User: The target is dTDP-4-dehydrorhamnose 3,5-epimerase.

Target sequence: MEIIEPAMQATAIEGLYVITPKQVTDERGTIRELVRRSWLEERGLVSSFAQANNTLTHKGAVRGLHAEAMTKLVTVVFGRVFGAYVDIREGSATRGQVVTVEITPGTMVLVPQGVCNGFQALEESEYLYFFDREWTAGMPGSALAPLDPELGIEWPIPVDVDNRAMISEKDLNAPRYSAVRGA

Starting nanobody, numbered sequentially along the chain: QVQLVESGGGVVQPGRSLRLSCAASGSISSIFLMGWYRQAPGKQRELVASILPKNDDTNYADSVKGRFTISRDNSKNTMYLQMNSLKPEDTAVYYCYARVKTKGLRGVSVVNIYWGQGTQVTVSS

Co-folded model of the target and the binder:
């Protein structure tokens, strides 16, 4: 029996954390926590989630970069993704920083409001979001072009910009970082 | 760590030219993008021009296209902004900036931004 205790690691973006959840593995497999409210509360983190989404994303597809008016806790429950995060918060000490994280089952990322979130599936993946408020059509948010050279994101699988299975028209044509207010 | 030092700002009449320089020092081989932002009083900071050291691809704000040219020297440690046909609306503090990619802890990479101190450009009769 293997026990992995929960842990939190700061990143170069203020308030963006890489979280290792508690996991117990035996001969039958792994039980992995996703949310433990007390553990998050003890660390001053968002700990109440109003909505959870699961997405199936095919190998090579990119989703993002999006910053809705919410905090997100993200992970994969199956597969492997390359996560990318960009701080666009006006007045942030870490504004303009970009962090990338490979995410497998057992890696979670806490994404504060105002930080753009996106990923590329490196294999077929089930990507899970927890939001601290319900998503609604038209809610305030921002987007960034995931292929903007200024971000320096090296997507591990080259993105064919003509292939809508890899990138949506909306994501491809999102604003560049230079257009972000107060850049 | 990267340090950036601007020079070449000043006061000029409309229609004249200035050349800004940005000297980079420190861990400069990790720079993947350099450029200029500007900020006029009471305005948001805006991109002026950027250049990718790898292939010298450039990007310009619409307001400066055809008038401004960004370039680098052969050593690739000094960047220039040639500003021709200057207008009063070009008056701003111009900031050199650089983006640097480094690897962090397991599976994490980081893009940091470094800024110069700024140099004042004033276009006035």
């Amino acid at each position: 029996m293997e026990i992995i205790e929960p842990a939190m690691q700061a990143t170069a973006i203020e308030g963006l954390y890489v979280i290792t959840p508690k996991q117990v593995t035996d001969e039958r497999g792994t039980i992995r926590e996703l949310v433990r409210r007390s553990w998050l509360e003890e660390r001053g983190l968002v700990s109440s989630f109003a909505q959870a989404n699961n997405t199936l994303t095919h190998k090579g597809a990119v989703r993002g970069l999006h910053a809705e008016a919410m905090t997100k806790l993200v992970t994969v429950v199956f597969g492997r993704v390359f996560g990318a995060y960009v701080d666009i918060r006006e007045g942030s000490a870490t504004r303009g920083q970009v962090v990338t994280v490979e995410i497998t089952p057992g890696t979670m990322v806490l994404v504060p409001q105002g930080v753009c979130n996106g990923f590329q599936a490196l294999e077929e993946s089930e990507y899970l979001y927890f939001f601290d408020r319900e998503w609604t059509a038209g809610m305030p948010g921002s987007a960034l072009a995931p292929l903007d050279p200024e971000l320096g994101i090296e997507w591990p699988i080259p993105v064919d910009v003509d292939n809508r299975a890899m990138i949506s028209e909306k994501d491809l044509n999102a604003p560049r970082y230079s257009a972000v207010r107060g850049a | 760590q990267v340090q950036l030092v601007e020079s070449g700002g000043g006061v000029v009449q409309p229609g004249r030219s200035l050349r800004l320089s940005c000297a980079a020092s420190g861990s400069i081989s990790s720079i993947f993008l350099m450029g200029w932002y500007r900020q006029a009083p009471g305005k948001q900071r805006e991109l002026v021009a950027s250049i990718l050291p790898k292939n010298d691809d450039t990007n310009y704000a619409d307001s400066v296209k055809g008038r401004f040219t960004i370039s680098r020297d052969n050593s690739k440690n000094t960047m220039y902004l040639q500003m021709n046909s200057l207008k009063p609306e070009d008056t701003a503090v111009y900031y050199c900036y650089a983006r640097v990619k480094t690897k962090g802890l397991r599976g994490v990479s980081v893009v940091n931004i470094y800024w110069g101190q700024g140099t004042q450009v004033t276009v006035s009769s």

Advisor: All structures and binding outcomes here are computational estimates, and none has been measured.

User: What do the nanobody mutations F32L and V111I do?

Advisor: They are predicted to destabilize the complex. In CDR1, F32 rests against target E150, L151 and G152, while leucine finds no lasting contact. The pose changes, and residue 111 in CDR3 pairs its backbone with target T100 instead of V98. The starting sequence remains the working design.

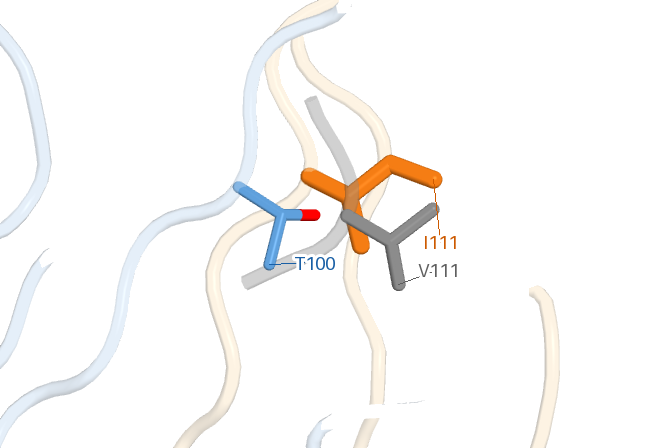
V111I near target T100, with the old binder laid onto the new pose (old side chain gray, new orange, target blue). Here and below, any dashes link polar atoms that lie close in one sampled model; the text counts only contacts that most of the models share.

User: What about V110Q, V111L and N112M in CDR3?

Advisor: This mutant is a poorer predicted binder. Q110 adds contact with target T11 and a hydrogen bond to A12, L111 reaches target G152, and M112 settles against target Q97. Elsewhere, binder F32, Y37 and Q44 each lose an interaction, which may outweigh those gains.

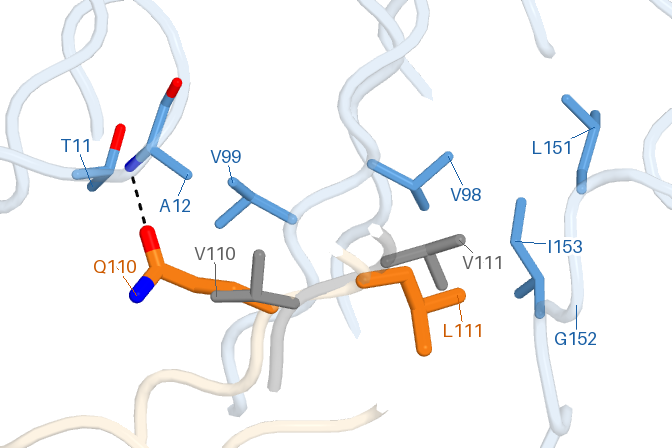
V111L and V110Q with target T11, A12, V98 and G152.

User: And F32L alone?

Advisor: It is predicted to destabilize the complex greatly, leaving no reliable pose. The flat aromatic ring probably covers target E150 to G152 in a way leucine cannot. The contacts do not explain why the loss is milder alongside V111I.

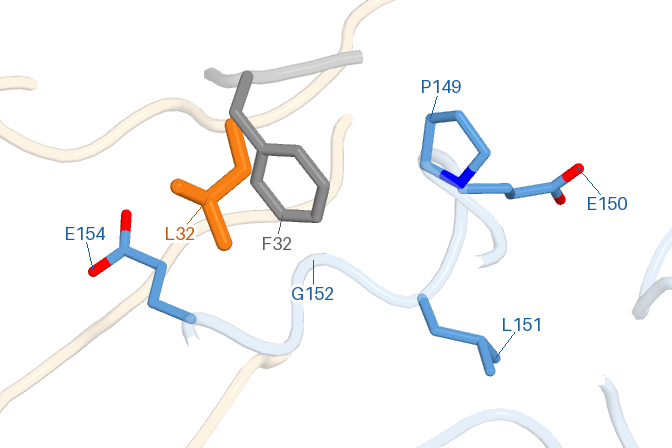
F32L beside target E150, L151 and G152.

User: How do Y97H, G107Y and V111L fare?

Advisor: They make a much poorer predicted binder, with no dependable placement. In the working design's CDR3, Y97 lies against target E150, G107 skims target T100 to E102, and V111 pairs with target V98. No single mutation can be blamed.

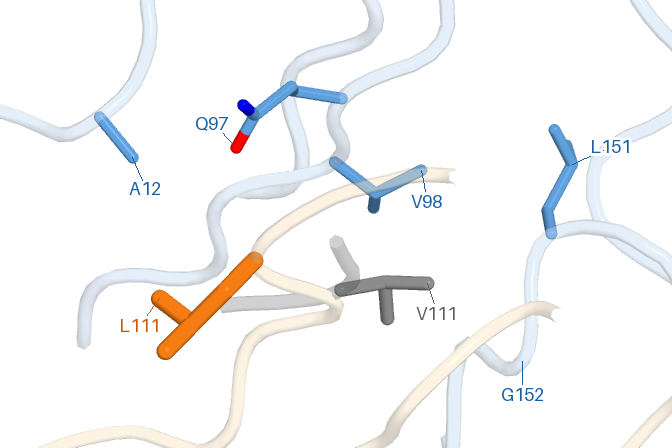
V111L laid onto the earlier pose, near target Q97, V98 and G152.

User: What happens with L52D and R99L?

Advisor: Strong destabilization is predicted, and the pose becomes uncertain. R99 in CDR3 forms a salt bridge with target E150 and hydrogen bonds to the backbones of G96 and E150, which a leucine side chain cannot do. L52D also puts a charge where CDR2 meets the nonpolar target P149. Either could hurt.

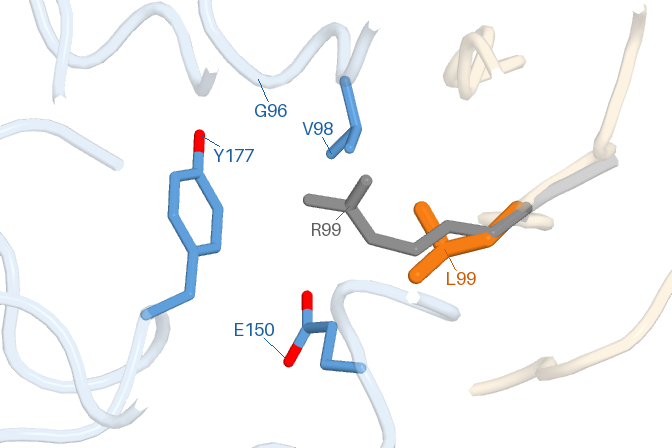
R99L laid onto the earlier pose, near target G96, E150 and Y177.

User: What about F32Y, Y97E and V108A?

Advisor: This is a far poorer predicted binder, without a trustworthy pose. Y97E may be repelled by target E150, V108A trims a CDR3 side chain touching target V101, and F32Y adds a hydroxyl near target E150 to G152. Their effects cannot be separated.

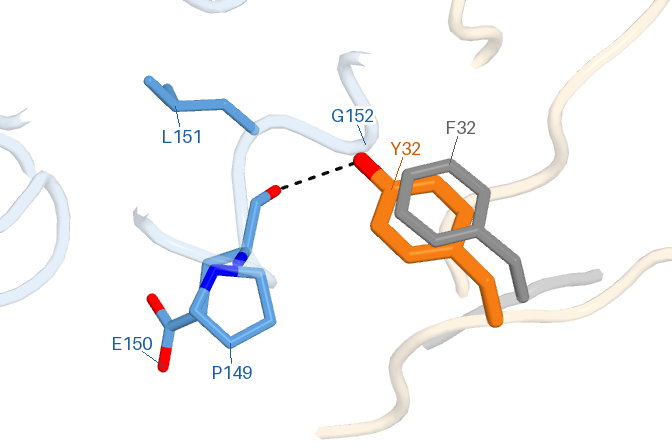
F32Y beside target P149 through G152.

User: And L52I with R99Y?

Advisor: The pair is predicted to destabilize the complex severely, and no clear pose emerges. Isoleucine keeps the residue facing target P149 nonpolar, while tyrosine removes the charge facing target E150. Both mutants lacking R99 fare badly, suggesting it matters, although both also alter L52.

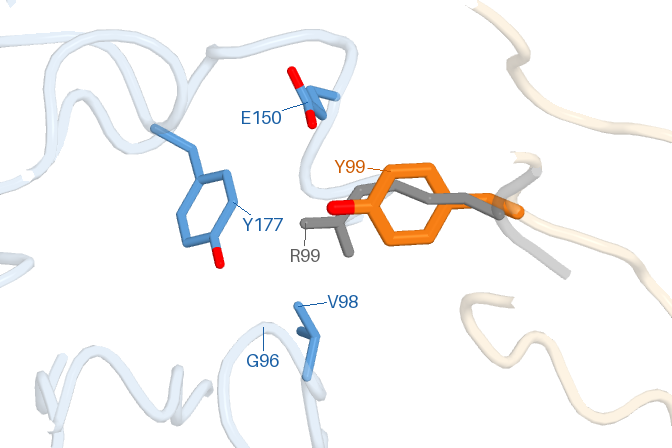
R99Y laid onto the earlier pose, near target G96, V98 and E150.

User: What do L105V, S109A and V111R do in CDR3?

Advisor: They give a much poorer predicted binder that cannot be placed reliably. Beforehand, L105 only grazes target Q9, and S109 holds target T100 through its backbone. V111R is a plausible culprit, putting a long, charged side chain where valine meets target V98, but it is not isolated.

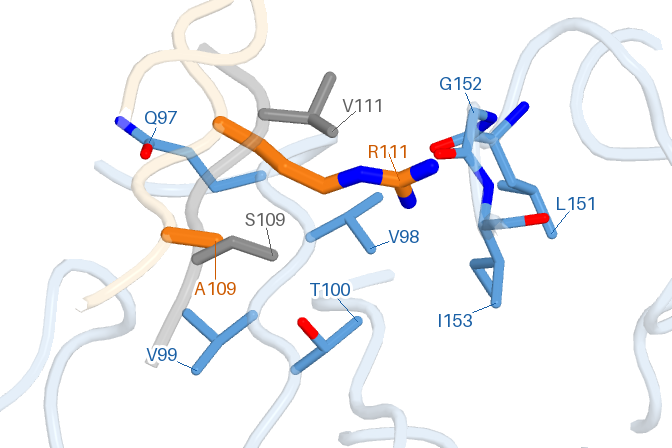
V111R and S109A laid onto the earlier pose, near target V98, T100 and L151.

User: How about K101T?

Advisor: This single CDR3 mutation is predicted to destabilize the complex greatly, with no convincing pose. K101 forms a salt bridge with target E154 and a hydrogen bond to the backbone of target G152. Threonine lacks the charge and probably the reach.

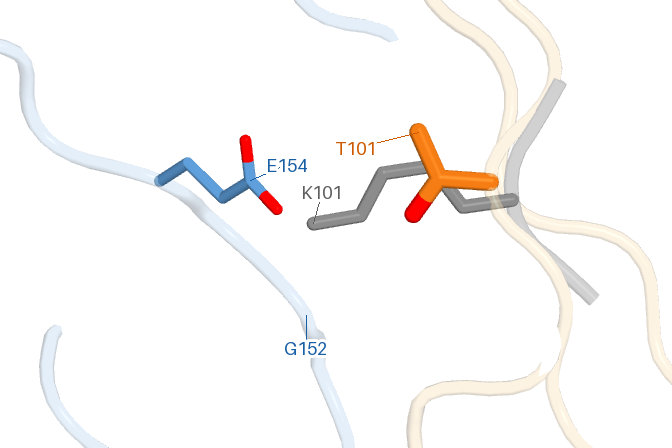
K101T with target G152 and E154.

User: What about F32Y, S109N and I113T?

Advisor: The mutant is a far poorer predicted binder, and its placement is unresolved. All three positions originally touch the target: F32 at E150 to G152, S109 at T100, and I113 at G96. Both mutants containing F32Y fare badly, but each carries other mutations.

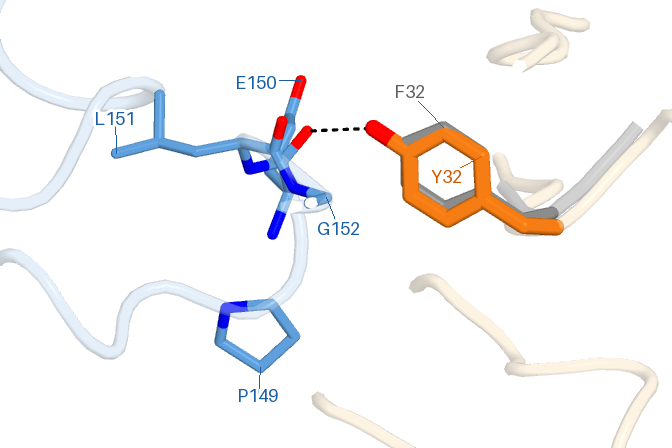
F32Y near target E150, L151 and G152.

User: And V108F with I113L?

Advisor: Predicted stability is about unchanged, so neither is kept. F108 extends beyond target V101 to Q9 and V18, while L113 only brushes target G96. Binder F32, L52 and K101 also lose some packing, so gains and losses may cancel.

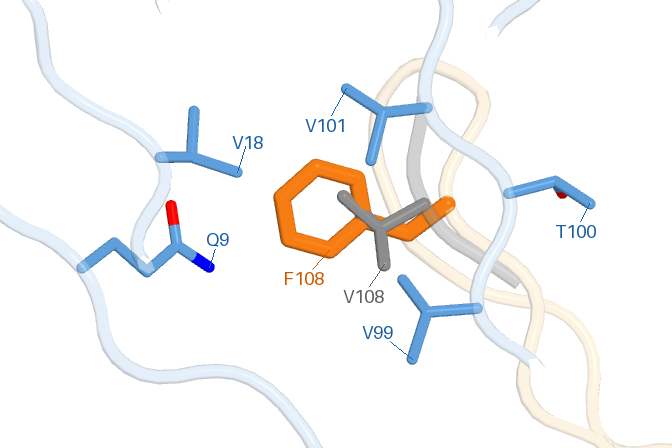
V108F among target Q9, V18 and V101.

User: What do K101R and V108I do?

Advisor: They are predicted to stabilize the complex, and both enter the working design. R101 keeps the salt bridge to target E154 and the hydrogen bond to G152, while I108 touches target V18 as well as V101. Binder F32 and Q44 lose some packing. Arginine's broad charged group or isoleucine's extra carbon could supply the gain.

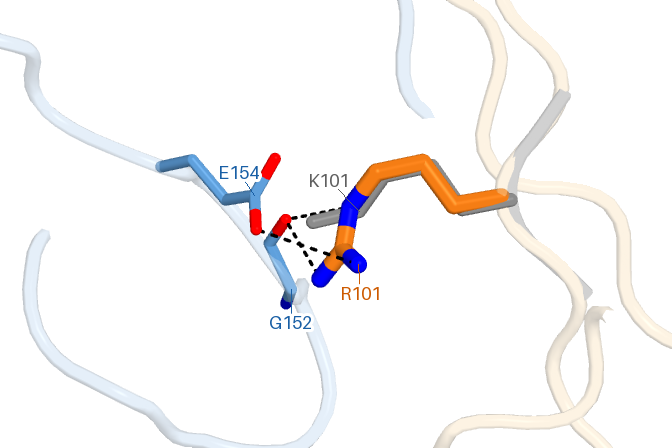
K101R with target G152 and E154.

User: How do L33P and S109E compare with that?

Advisor: They make a poorer predicted binder, in a different pose. Residue 33 in CDR1 loses its contact with target E150, and E109 gives up the backbone pairing with target T100, only grazing V101. Proline may distort CDR1, or glutamate may suit this acidic site poorly.

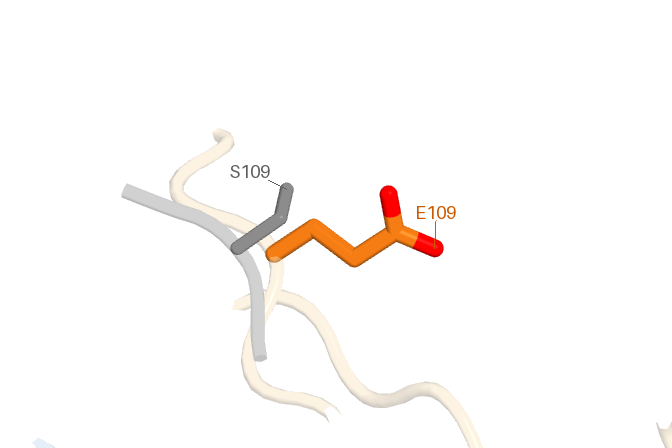
S109E, with the old binder laid onto the new pose.

User: What about I108V and S109L?

Advisor: Together they are predicted to destabilize the complex. V108 loses target V18, though L109 keeps the pairing with target T100 and adds another hydrogen bond there. Binder Y97 and R101 also gain interactions, so the contacts do not readily explain the decline.

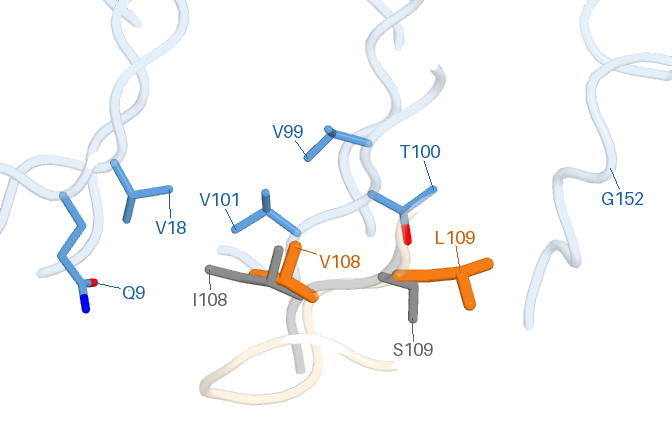
I108V and S109L with target V18, T100 and V101.

User: And I108N?

Advisor: It is a comparable predicted binder, and the working design keeps I108. Asparagine still touches target V101 but loses V18. Binder S109 gains a hydrogen bond to target T100, while R99 loses its salt bridge to target E150. A nonpolar contact with V18 therefore seems dispensable.

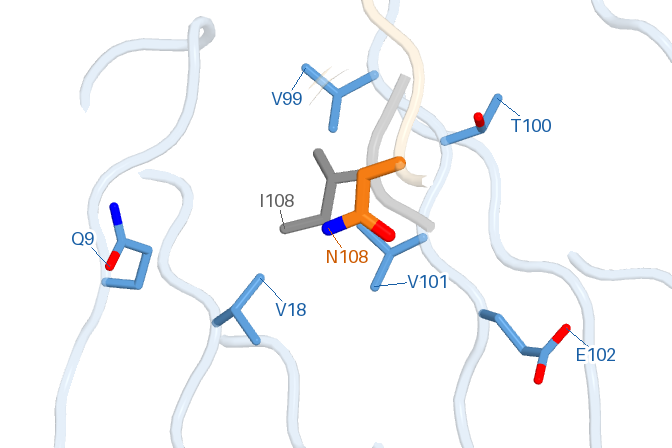
I108N near target V18, T100 and V101.

User: What does L33H do?

Advisor: It leaves predicted stability about the same and is not carried forward. Histidine keeps the contact with target E150 and adds P149, and binder Y37 reaches target S178. The extra contacts bring no clear benefit.

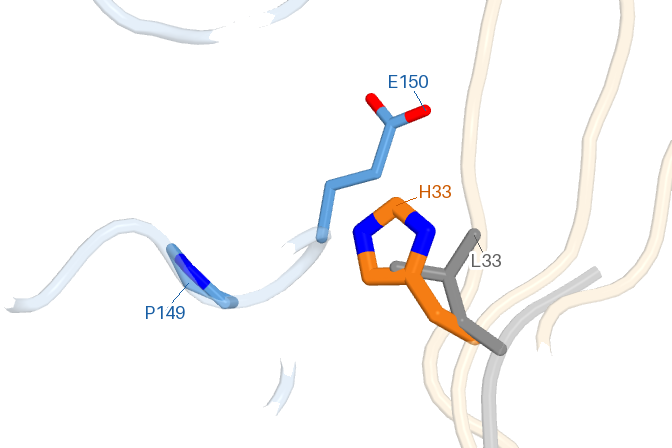
L33H beside target P149 and E150.

User: How about N112S?

Advisor: This is a better predicted binder and becomes the working design. By this stage N112 forms a hydrogen bond with target Q97, and serine preserves it, while binder F32 loses contact with target L151. A shorter side chain may make that bond more easily, but the contacts show no clear cause.

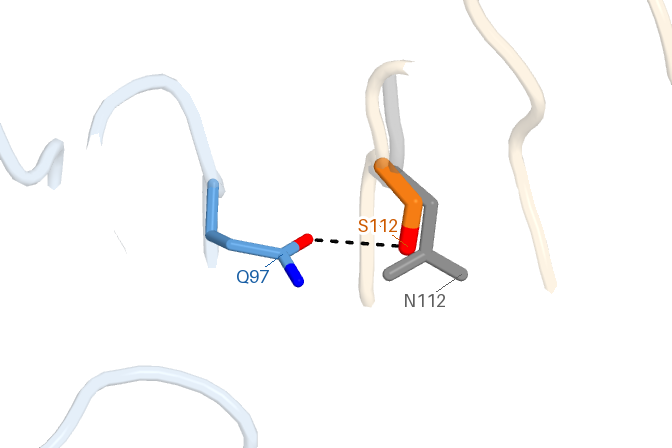
N112S with target Q97.

User: What happens with L105S, G107I and S109T?

Advisor: They are predicted to stabilize the complex, and all three are kept. Where G107 only skimmed the surface, I107 rests against target E102 and pairs with its backbone. T109 retains the pairing with target T100, and S105 makes no persistent contact. Isoleucine and threonine both favor extended strands, so they may support a longer pairing, though no mutant separates the three.

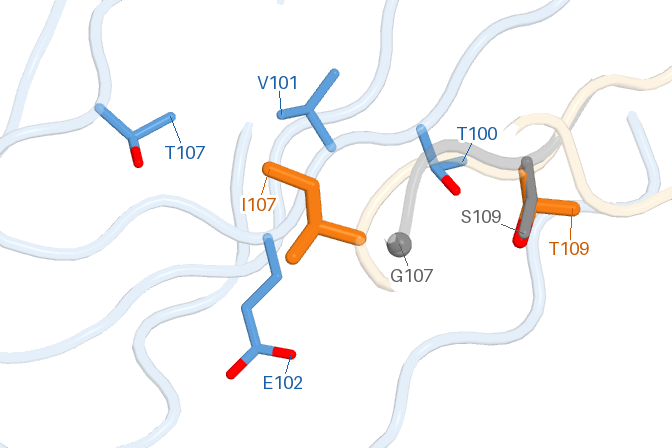
G107I and S109T along target T100, V101 and E102.

User: Which design is best overall?

Advisor: The one carrying K101R, L105S, G107I, V108I, S109T and N112S. It is a far better predicted binder than the start, with a confidently modelled interface.

Its sequence: QVQLVESGGGVVQPGRSLRLSCAASGSISSIFLMGWYRQAPGKQRELVASILPKNDDTNYADSVKGRFTISRDNSKNTMYLQMNSLKPEDTAVYYCYARVRTKGSRIITVVSIYWGQGTQVTVSS

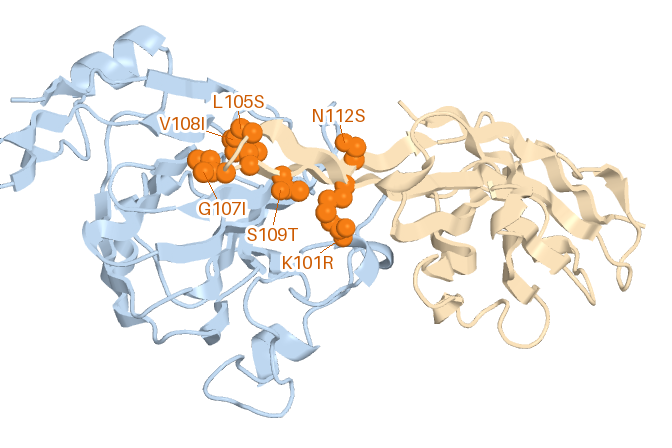
The whole final complex, with the target pale blue, the binder pale orange and the mutated side chains as orange spheres.

User: What does this target want from a binder?

Advisor: The predictions favor a CDR3 running along the target's strand, with binder I107, T109 and V111 pairing backbone to backbone with target E102, T100 and V98. Beta-branched side chains appear to suit those positions, and a small polar residue at 112 suits target Q97. Binder position 108 seems more tolerant.

They also favor long, positive side chains at binder 99 and 101, facing target E150 and E154, and phenylalanine at 32 against target G152. Binder Y97 stays against target E150, though it is never varied alone.

The clearest things to avoid are F32L and K101T, each predicted to be very costly by itself. Evidence from combined mutations also cautions against replacing Y97, R99 or V111, or introducing proline at 33 or glutamate at 109. Extra contacts alone do not ensure a better predicted binder.